Designing a minibinder against a bacterial deacetylase

The starting design is a 93-residue minibinder that rests its second and third helices against a predicted xylanase/chitin deacetylase from bacteria. The target sequence may cover just one domain of that protein.

Target: MQDKIIALTFDDGPNTVTTPRVLDVLEKYGAVGTFFLVGSNINELSAQAVKRACSLGCEIENHSLTHSDMTKMTAQEIADEIAETSRRVAEITGRQPRFFRPPYIAVNQTMVDTVKLPFIAGFGAEDWLDEVTARQRAERVLAQARDGAVILLHDMEGNEQTVQALDMIIPALKEQGYRFVTVSQLFEQSGVTPDAESFIVYSYTQQTTAYA

Starting design: MTKKEKLQEKLLKEAKKIAEKMTEELYEEALKSENPEDYMWDHLLKVKMQFKMKVHDLFEDNGFNKKEISKNQQIALDDFYALFADYVKKIQQ

On binder helix 2, Trp41 and Leu44 lie against target Phe123, while Asp38 and Lys48 form salt bridges with target Arg146 and Glu126, respectively. On helix 3, Gln74, Asp78 and Tyr81 gather around target Arg140. Every structure and binding outcome here is a computed prediction, with nothing measured.

Each candidate carries one binder mutation and is compared with the current lead, initially the starting design. Residues numbered above 100 always belong to the target.

Q: Binder Trp41 lies against target Phe123, Arg146 and Tyr204 and hydrogen-bonds to the Gln144 backbone. Is the candidate that changes tryptophan 41 to glutamate predicted to be the better binder?

A: No, it is predicted to be far worse, and is set aside. The binder cannot be placed on the target with confidence, so there are no new contacts to interpret. A small, charged side chain is probably a poor substitute for a broad ring among aromatic neighbors.

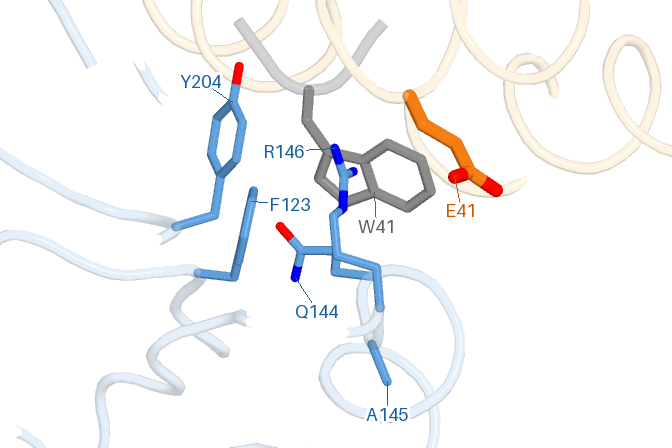
Tryptophan 41 to glutamate near target Phe123, Gln144, Arg146 and Tyr204, with the old side chain gray, the new one orange and target residues blue. Here and below, any dashes link polar atoms that lie close in one sampled model; some don't hold up in repeat predictions, and the text doesn't count them.

Q: Gln74 touches target Leu129 and Val132 and hydrogen-bonds to Arg140 through both side chain and backbone. Does changing glutamine 74 to tyrosine make a better binder in the model?

A: No, a far worse one, so the lead stands. Tyrosine keeps the nonpolar contacts and the backbone bond but loses the side-chain bond to Arg140. It also meets Glu131, which loses its hydrogen bond with binder Ser70, suggesting that the ring crowds this polar patch.

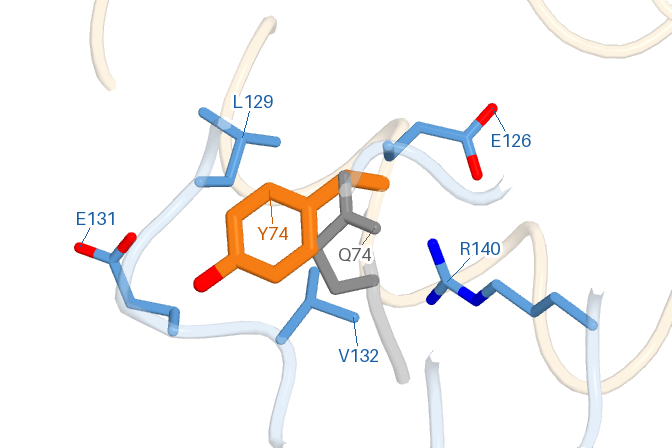
Glutamine 74 to tyrosine, with target Leu129, Glu131, Val132 and Arg140.

Q: Ser70 on helix 3 hydrogen-bonds to target Glu131. Does changing serine 70 to glycine do anything to predicted binding?

A: Yes, it weakens it, and the mutation is dropped. Glycine has no hydroxyl to offer and only grazes Glu131. The missing bond is the likely cost, though glycine also tends to destabilize helices.

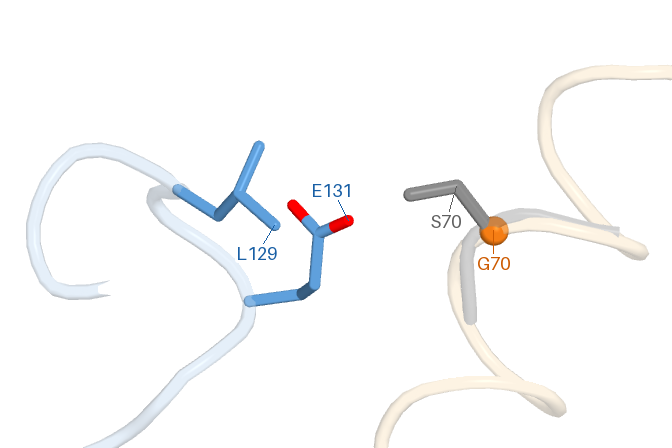
Serine 70 to glycine, with target Leu129 and Glu131.

Q: Leu45 on helix 2 rests against target Tyr211. Does changing leucine 45 to asparagine send predicted binding up, down or leave it flat?

A: Up, and this candidate becomes the current lead. Asparagine still touches Tyr211 and adds hydrogen bonds to Ser203 and the Gly122 backbone. Its amide is similar in size to leucine's side chain but can pair with polar groups, which probably explains the gain.

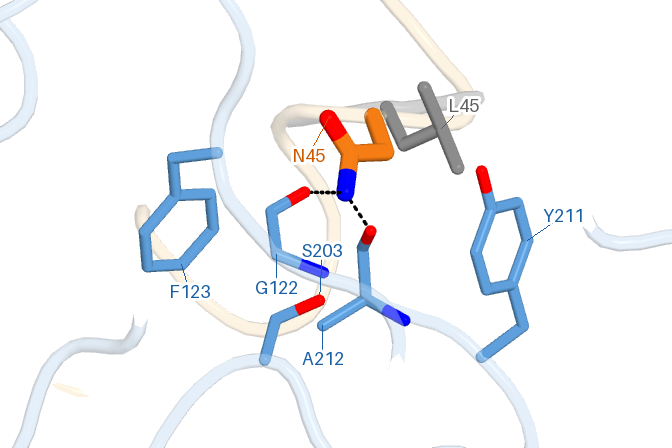
Leucine 45 to asparagine, with target Gly122, Ser203 and Tyr211.

Q: Asp42 on helix 2 hydrogen-bonds to target Tyr204 and touches both it and Thr209. What would you expect changing aspartate 42 to asparagine to do to binding strength?

A: Probably nothing: the prediction is about the same, and the lead keeps aspartate. Asparagine retains those contacts and adds hydrogen bonds to Gln207, Thr208 and Thr209. The charge appears dispensable, and extra bonds to a loop may only replace bonds to water.

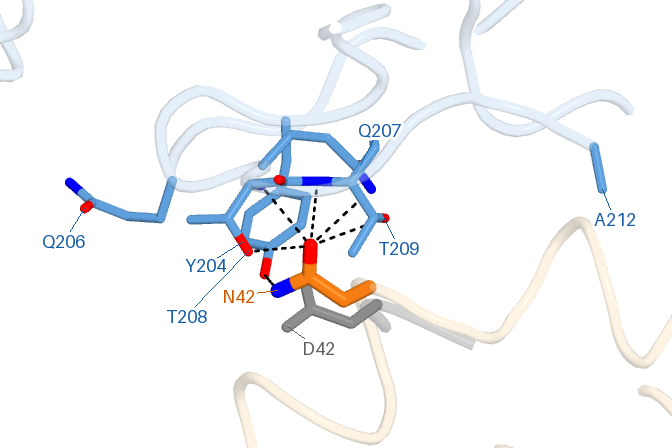
Aspartate 42 to asparagine, with target Tyr204, Gln207, Thr208 and Thr209.

Q: In the current lead, Gln74 touches target Glu126, Leu129 and Val132 and hydrogen-bonds to Arg140. Is the candidate changing glutamine 74 to tryptophan predicted to bind better?

A: No, far worse, and it is not kept. The ring reaches Glu131 and Gln136, but the Glu126 contact, the side-chain bond to Arg140 and binder Ser70's bond to Glu131 all disappear. As with tyrosine, added bulk seems unable to make up for lost polar pairings.

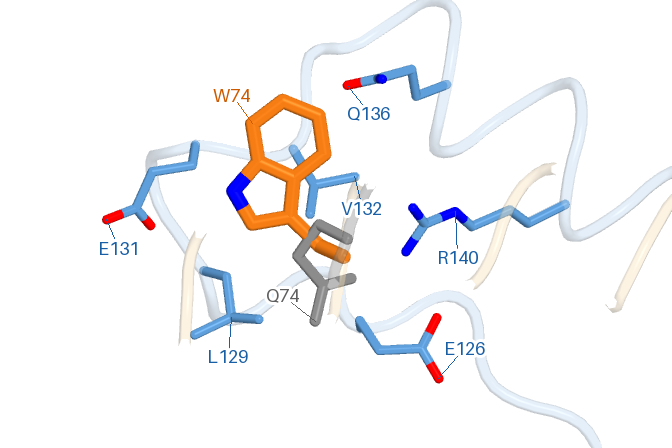
Glutamine 74 to tryptophan, with target Glu126, Glu131, Gln136 and Arg140.

Q: Phe84 on helix 3 just brushes target Ala143. Does changing phenylalanine 84 to glutamine make a better predicted binder?

A: No, it is essentially no different, so phenylalanine stays. Glutamine makes the same glancing contact. The position probably lies too far toward the rim for its chemistry to matter much.

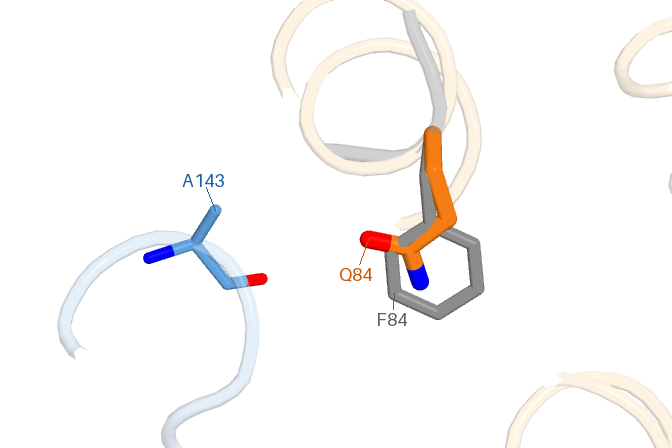
Phenylalanine 84 to glutamine, with target Ala143.

Q: Gln74 hydrogen-bonds to target Arg140 while touching Glu126, Leu129 and Val132. Does changing glutamine 74 to glutamate affect computed binding at all?

A: Yes, it weakens it, though less than the rings do, and the lead is unchanged. Glutamate keeps the packing and forms a salt bridge with Arg140, but it also puts a negative charge close to Glu126. That repulsion plausibly outweighs the new attraction.

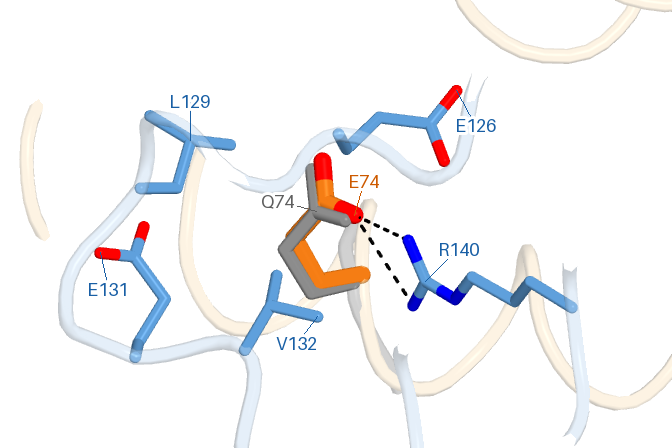
Glutamine 74 to glutamate, with target Glu126, Leu129, Val132 and Arg140.

Q: In the current lead, Trp41 sits against target Phe123, Arg146 and Tyr204. Up, down or flat: how does changing tryptophan 41 to phenylalanine affect predicted binding?

A: Up, making this the current lead, with Phe41 alongside Asn45. Phenylalanine keeps those neighbors and also touches Gln144. Elsewhere, binder Asp38 settles against Tyr204 and Lys48 gains a hydrogen bond to the Gly124 backbone. The smaller ring may let helix 2 seat more snugly.

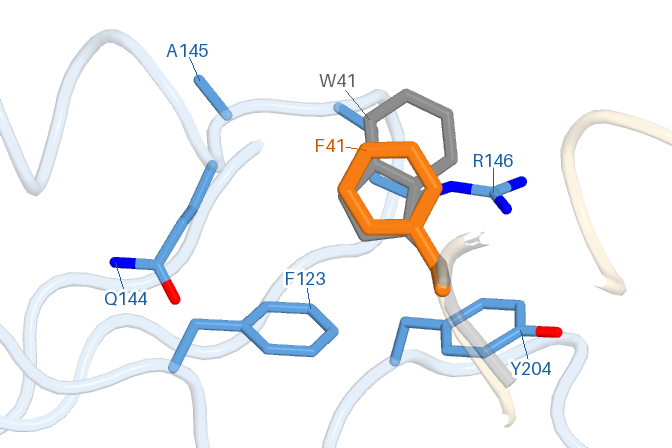
Tryptophan 41 to phenylalanine, with target Phe123, Gln144, Arg146 and Tyr204.

Q: Lys46 on helix 2 has no lasting contact with the target. What is changing lysine 46 to alanine expected to do to binding, if anything?

A: Probably nothing, as the prediction is comparable, and lysine is retained. The backbones of Ala46 and Asn45 now hydrogen-bond to that of target Ala212, while Asp38 loses its packing against Tyr204. These shifts may offset each other or simply matter little.

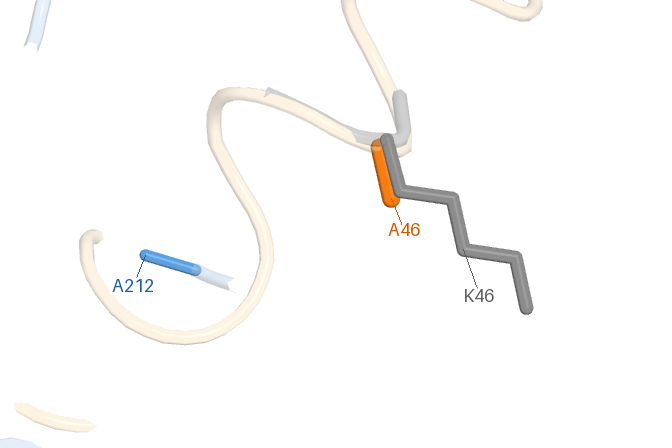
Lysine 46 to alanine, with target Ala212.

Q: Gln74 still lies against target Glu126, Leu129 and Val132, its amide bonded to Arg140. Is the candidate changing glutamine 74 to arginine predicted to be the better binder?

A: No, it is predicted to be far worse and is discarded. Arginine forms a salt bridge with Glu131 but gives up the side-chain bond to Arg140. Binder Ser70 loses its bond to Glu131, Lys48 its bond to Gly124, and Lys52 its salt bridge with Glu126. A long, positive side chain near Arg140 apparently unsettles contacts on both helices.

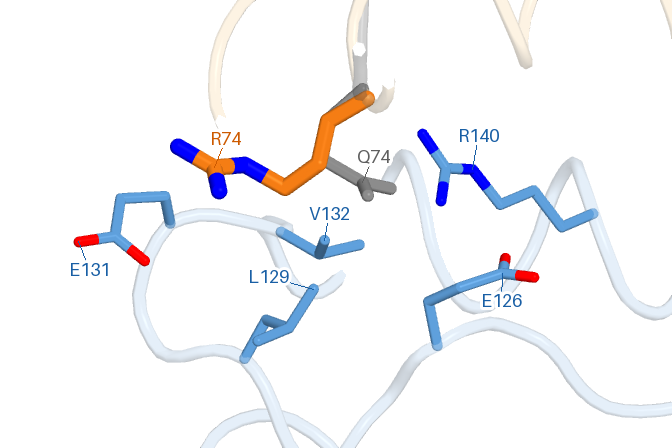
Glutamine 74 to arginine, with target Glu126, Glu131 and Arg140.

Q: Lys46 remains without a steady partner on the target. Does changing lysine 46 to arginine give a better binder in the model?

A: No, it is about the same, and the lead stands. Arginine only skims Ala212, while binder Asn45 gains contact with Phe123 and Asp38 loses its packing against Tyr204. With short and long replacements faring alike, this side chain seems to contribute little.

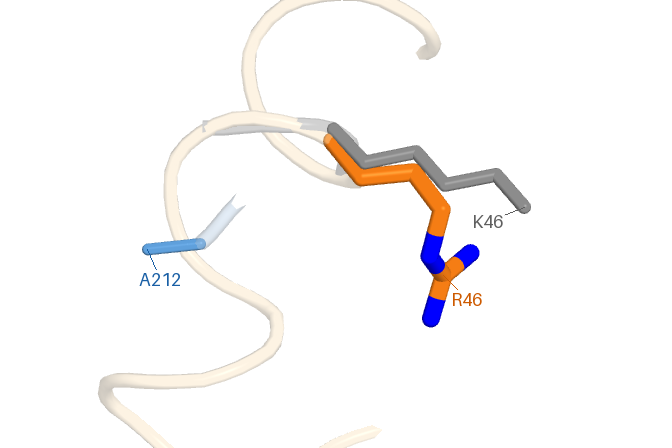
Lysine 46 to arginine, with target Ala212.

Q: Asp42 now touches and hydrogen-bonds to target Tyr204. Does changing aspartate 42 to glutamate do anything to predicted binding?

A: Not really, it is neutral and is not carried forward. Glutamate keeps the Tyr204 bond, touches Gln207 and hydrogen-bonds to Thr208 and Thr209. Binder Asn45 gains packing as Asp38 loses some. As with asparagine at 42, more bonds to this loop bring no evident benefit.

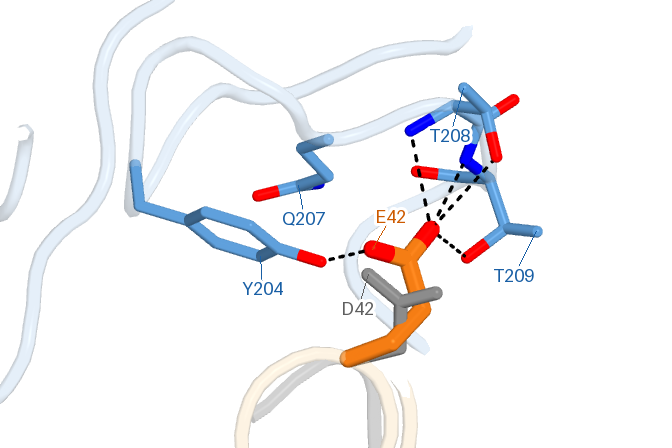
Aspartate 42 to glutamate, with target Tyr204, Gln207, Thr208 and Thr209.

Q: Phe41 nestles among target Phe123, Gln144, Arg146 and Tyr204. Does predicted binding go up, down or stay flat on changing phenylalanine 41 to isoleucine?

A: Down, by a large margin, so phenylalanine stays. Isoleucine keeps the other neighbors but misses Gln144. Although binder Asp78 gains contact with Gln136, hydrogen bonds vanish from Asp38 to Tyr204, Asn45 to Gly122 and Lys48 to Gly124. Being hydrophobic is apparently not enough, and a branched side chain may seat the helix differently from a flat ring.

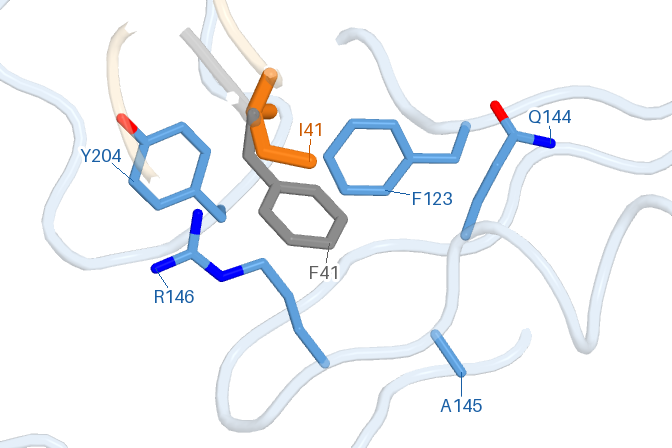
Phenylalanine 41 to isoleucine, with target Phe123, Gln144, Arg146 and Tyr204.

Q: Tyr81 lies against target Glu126, Arg140 and Gln144 and hydrogen-bonds to Glu126 and the Gly124 backbone. What would you expect changing tyrosine 81 to histidine to do to binding strength?

A: Probably nothing: the prediction is similar, and the lead keeps tyrosine. Histidine stays against Arg140 and Gln144 but loses the hydrogen bonds, while binder Asn45 picks up contacts with Phe123 and Ala212. Either those gains compensate or the ring matters more than its hydroxyl.

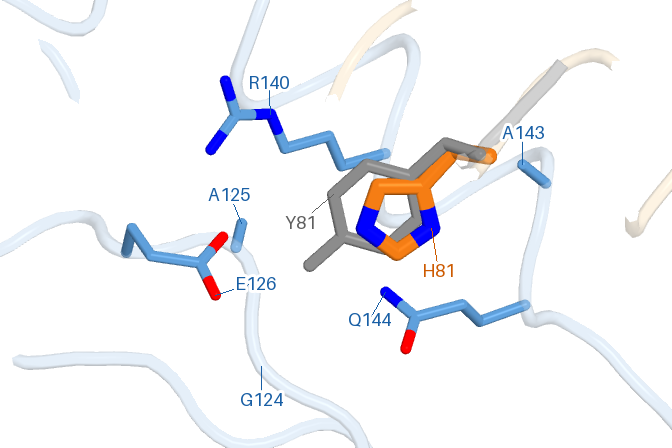
Tyrosine 81 to histidine, with target Gly124, Glu126, Arg140 and Gln144.

Q: Leu44 on helix 2 rests on target Phe123 and Gln144. Is the candidate changing leucine 44 to proline predicted to bind better?

A: No, worse, and it is set aside. Proline touches only Phe123. Binder Asp78 gains contact with Gln136, but Asn45 and Lys48 lose their bonds to the target backbone, and Lys52 loses its salt bridge. Proline cannot donate a helical hydrogen bond, so it probably distorts this stretch.

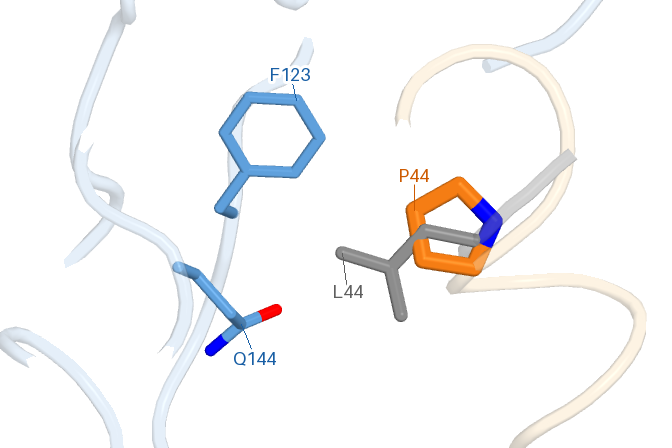
Leucine 44 to proline, with target Phe123 and Gln144.

Q: Phe41 contacts target Phe123, Gln144, Arg146 and Tyr204. Does changing phenylalanine 41 to histidine make a better predicted binder?

A: No, it is much the same, and phenylalanine is kept. Histidine lies against Phe123, Arg146 and Tyr204 and hydrogen-bonds to the Gln144 backbone, while binder Asn45 gains contact with Tyr211. A compact, flat ring seems to suit this site even when it is polar.

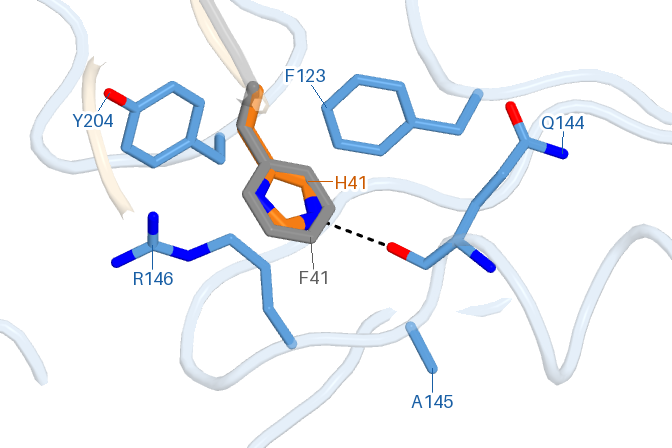
Phenylalanine 41 to histidine, with target Phe123, Gln144, Arg146 and Tyr204.

The best design overall carries leucine 45 to asparagine and tryptophan 41 to phenylalanine. It is predicted to bind far better than the starting design, and its interface is modelled with confidence.

Final design: MTKKEKLQEKLLKEAKKIAEKMTEELYEEALKSENPEDYMFDHLNKVKMQFKMKVHDLFEDNGFNKKEISKNQQIALDDFYALFADYVKKIQQ

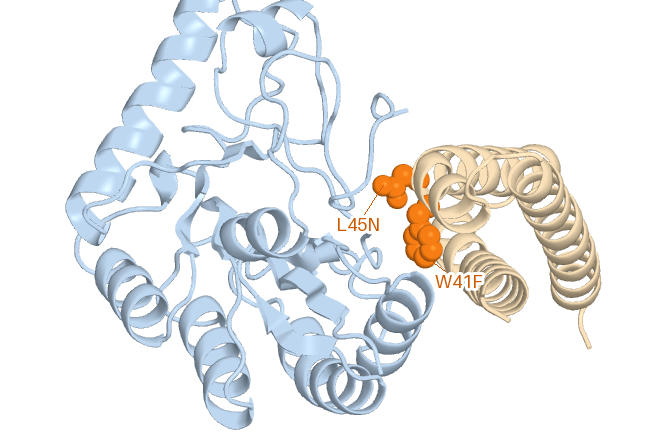
The whole final complex, with the target pale blue, the binder pale orange and the side chains changed by tryptophan 41 to phenylalanine and leucine 45 to asparagine as orange spheres.

On helix 2, the predictions favor a compact aromatic ring at 41, phenylalanine or histidine, among target Phe123, Arg146 and Tyr204. Tryptophan does less well, and isoleucine and glutamate far less. They also favor leucine over proline at 44, and asparagine at 45, where its bond to the Gly122 backbone persists in the final design.

On helix 3, they favor a neutral amide at 74, between the opposite charges of target Glu126 and Arg140, and serine over glycine at 70 to engage Glu131. Bulky rings and either charge are best avoided at 74. Salt bridges from binder Asp38, Lys48, Lys52 and Asp78 complete the interface, though those positions are untested. Positions 42, 46, 81 and 84 tolerate the replacements tried, and added contacts at 42 and 46 bring no predicted gain.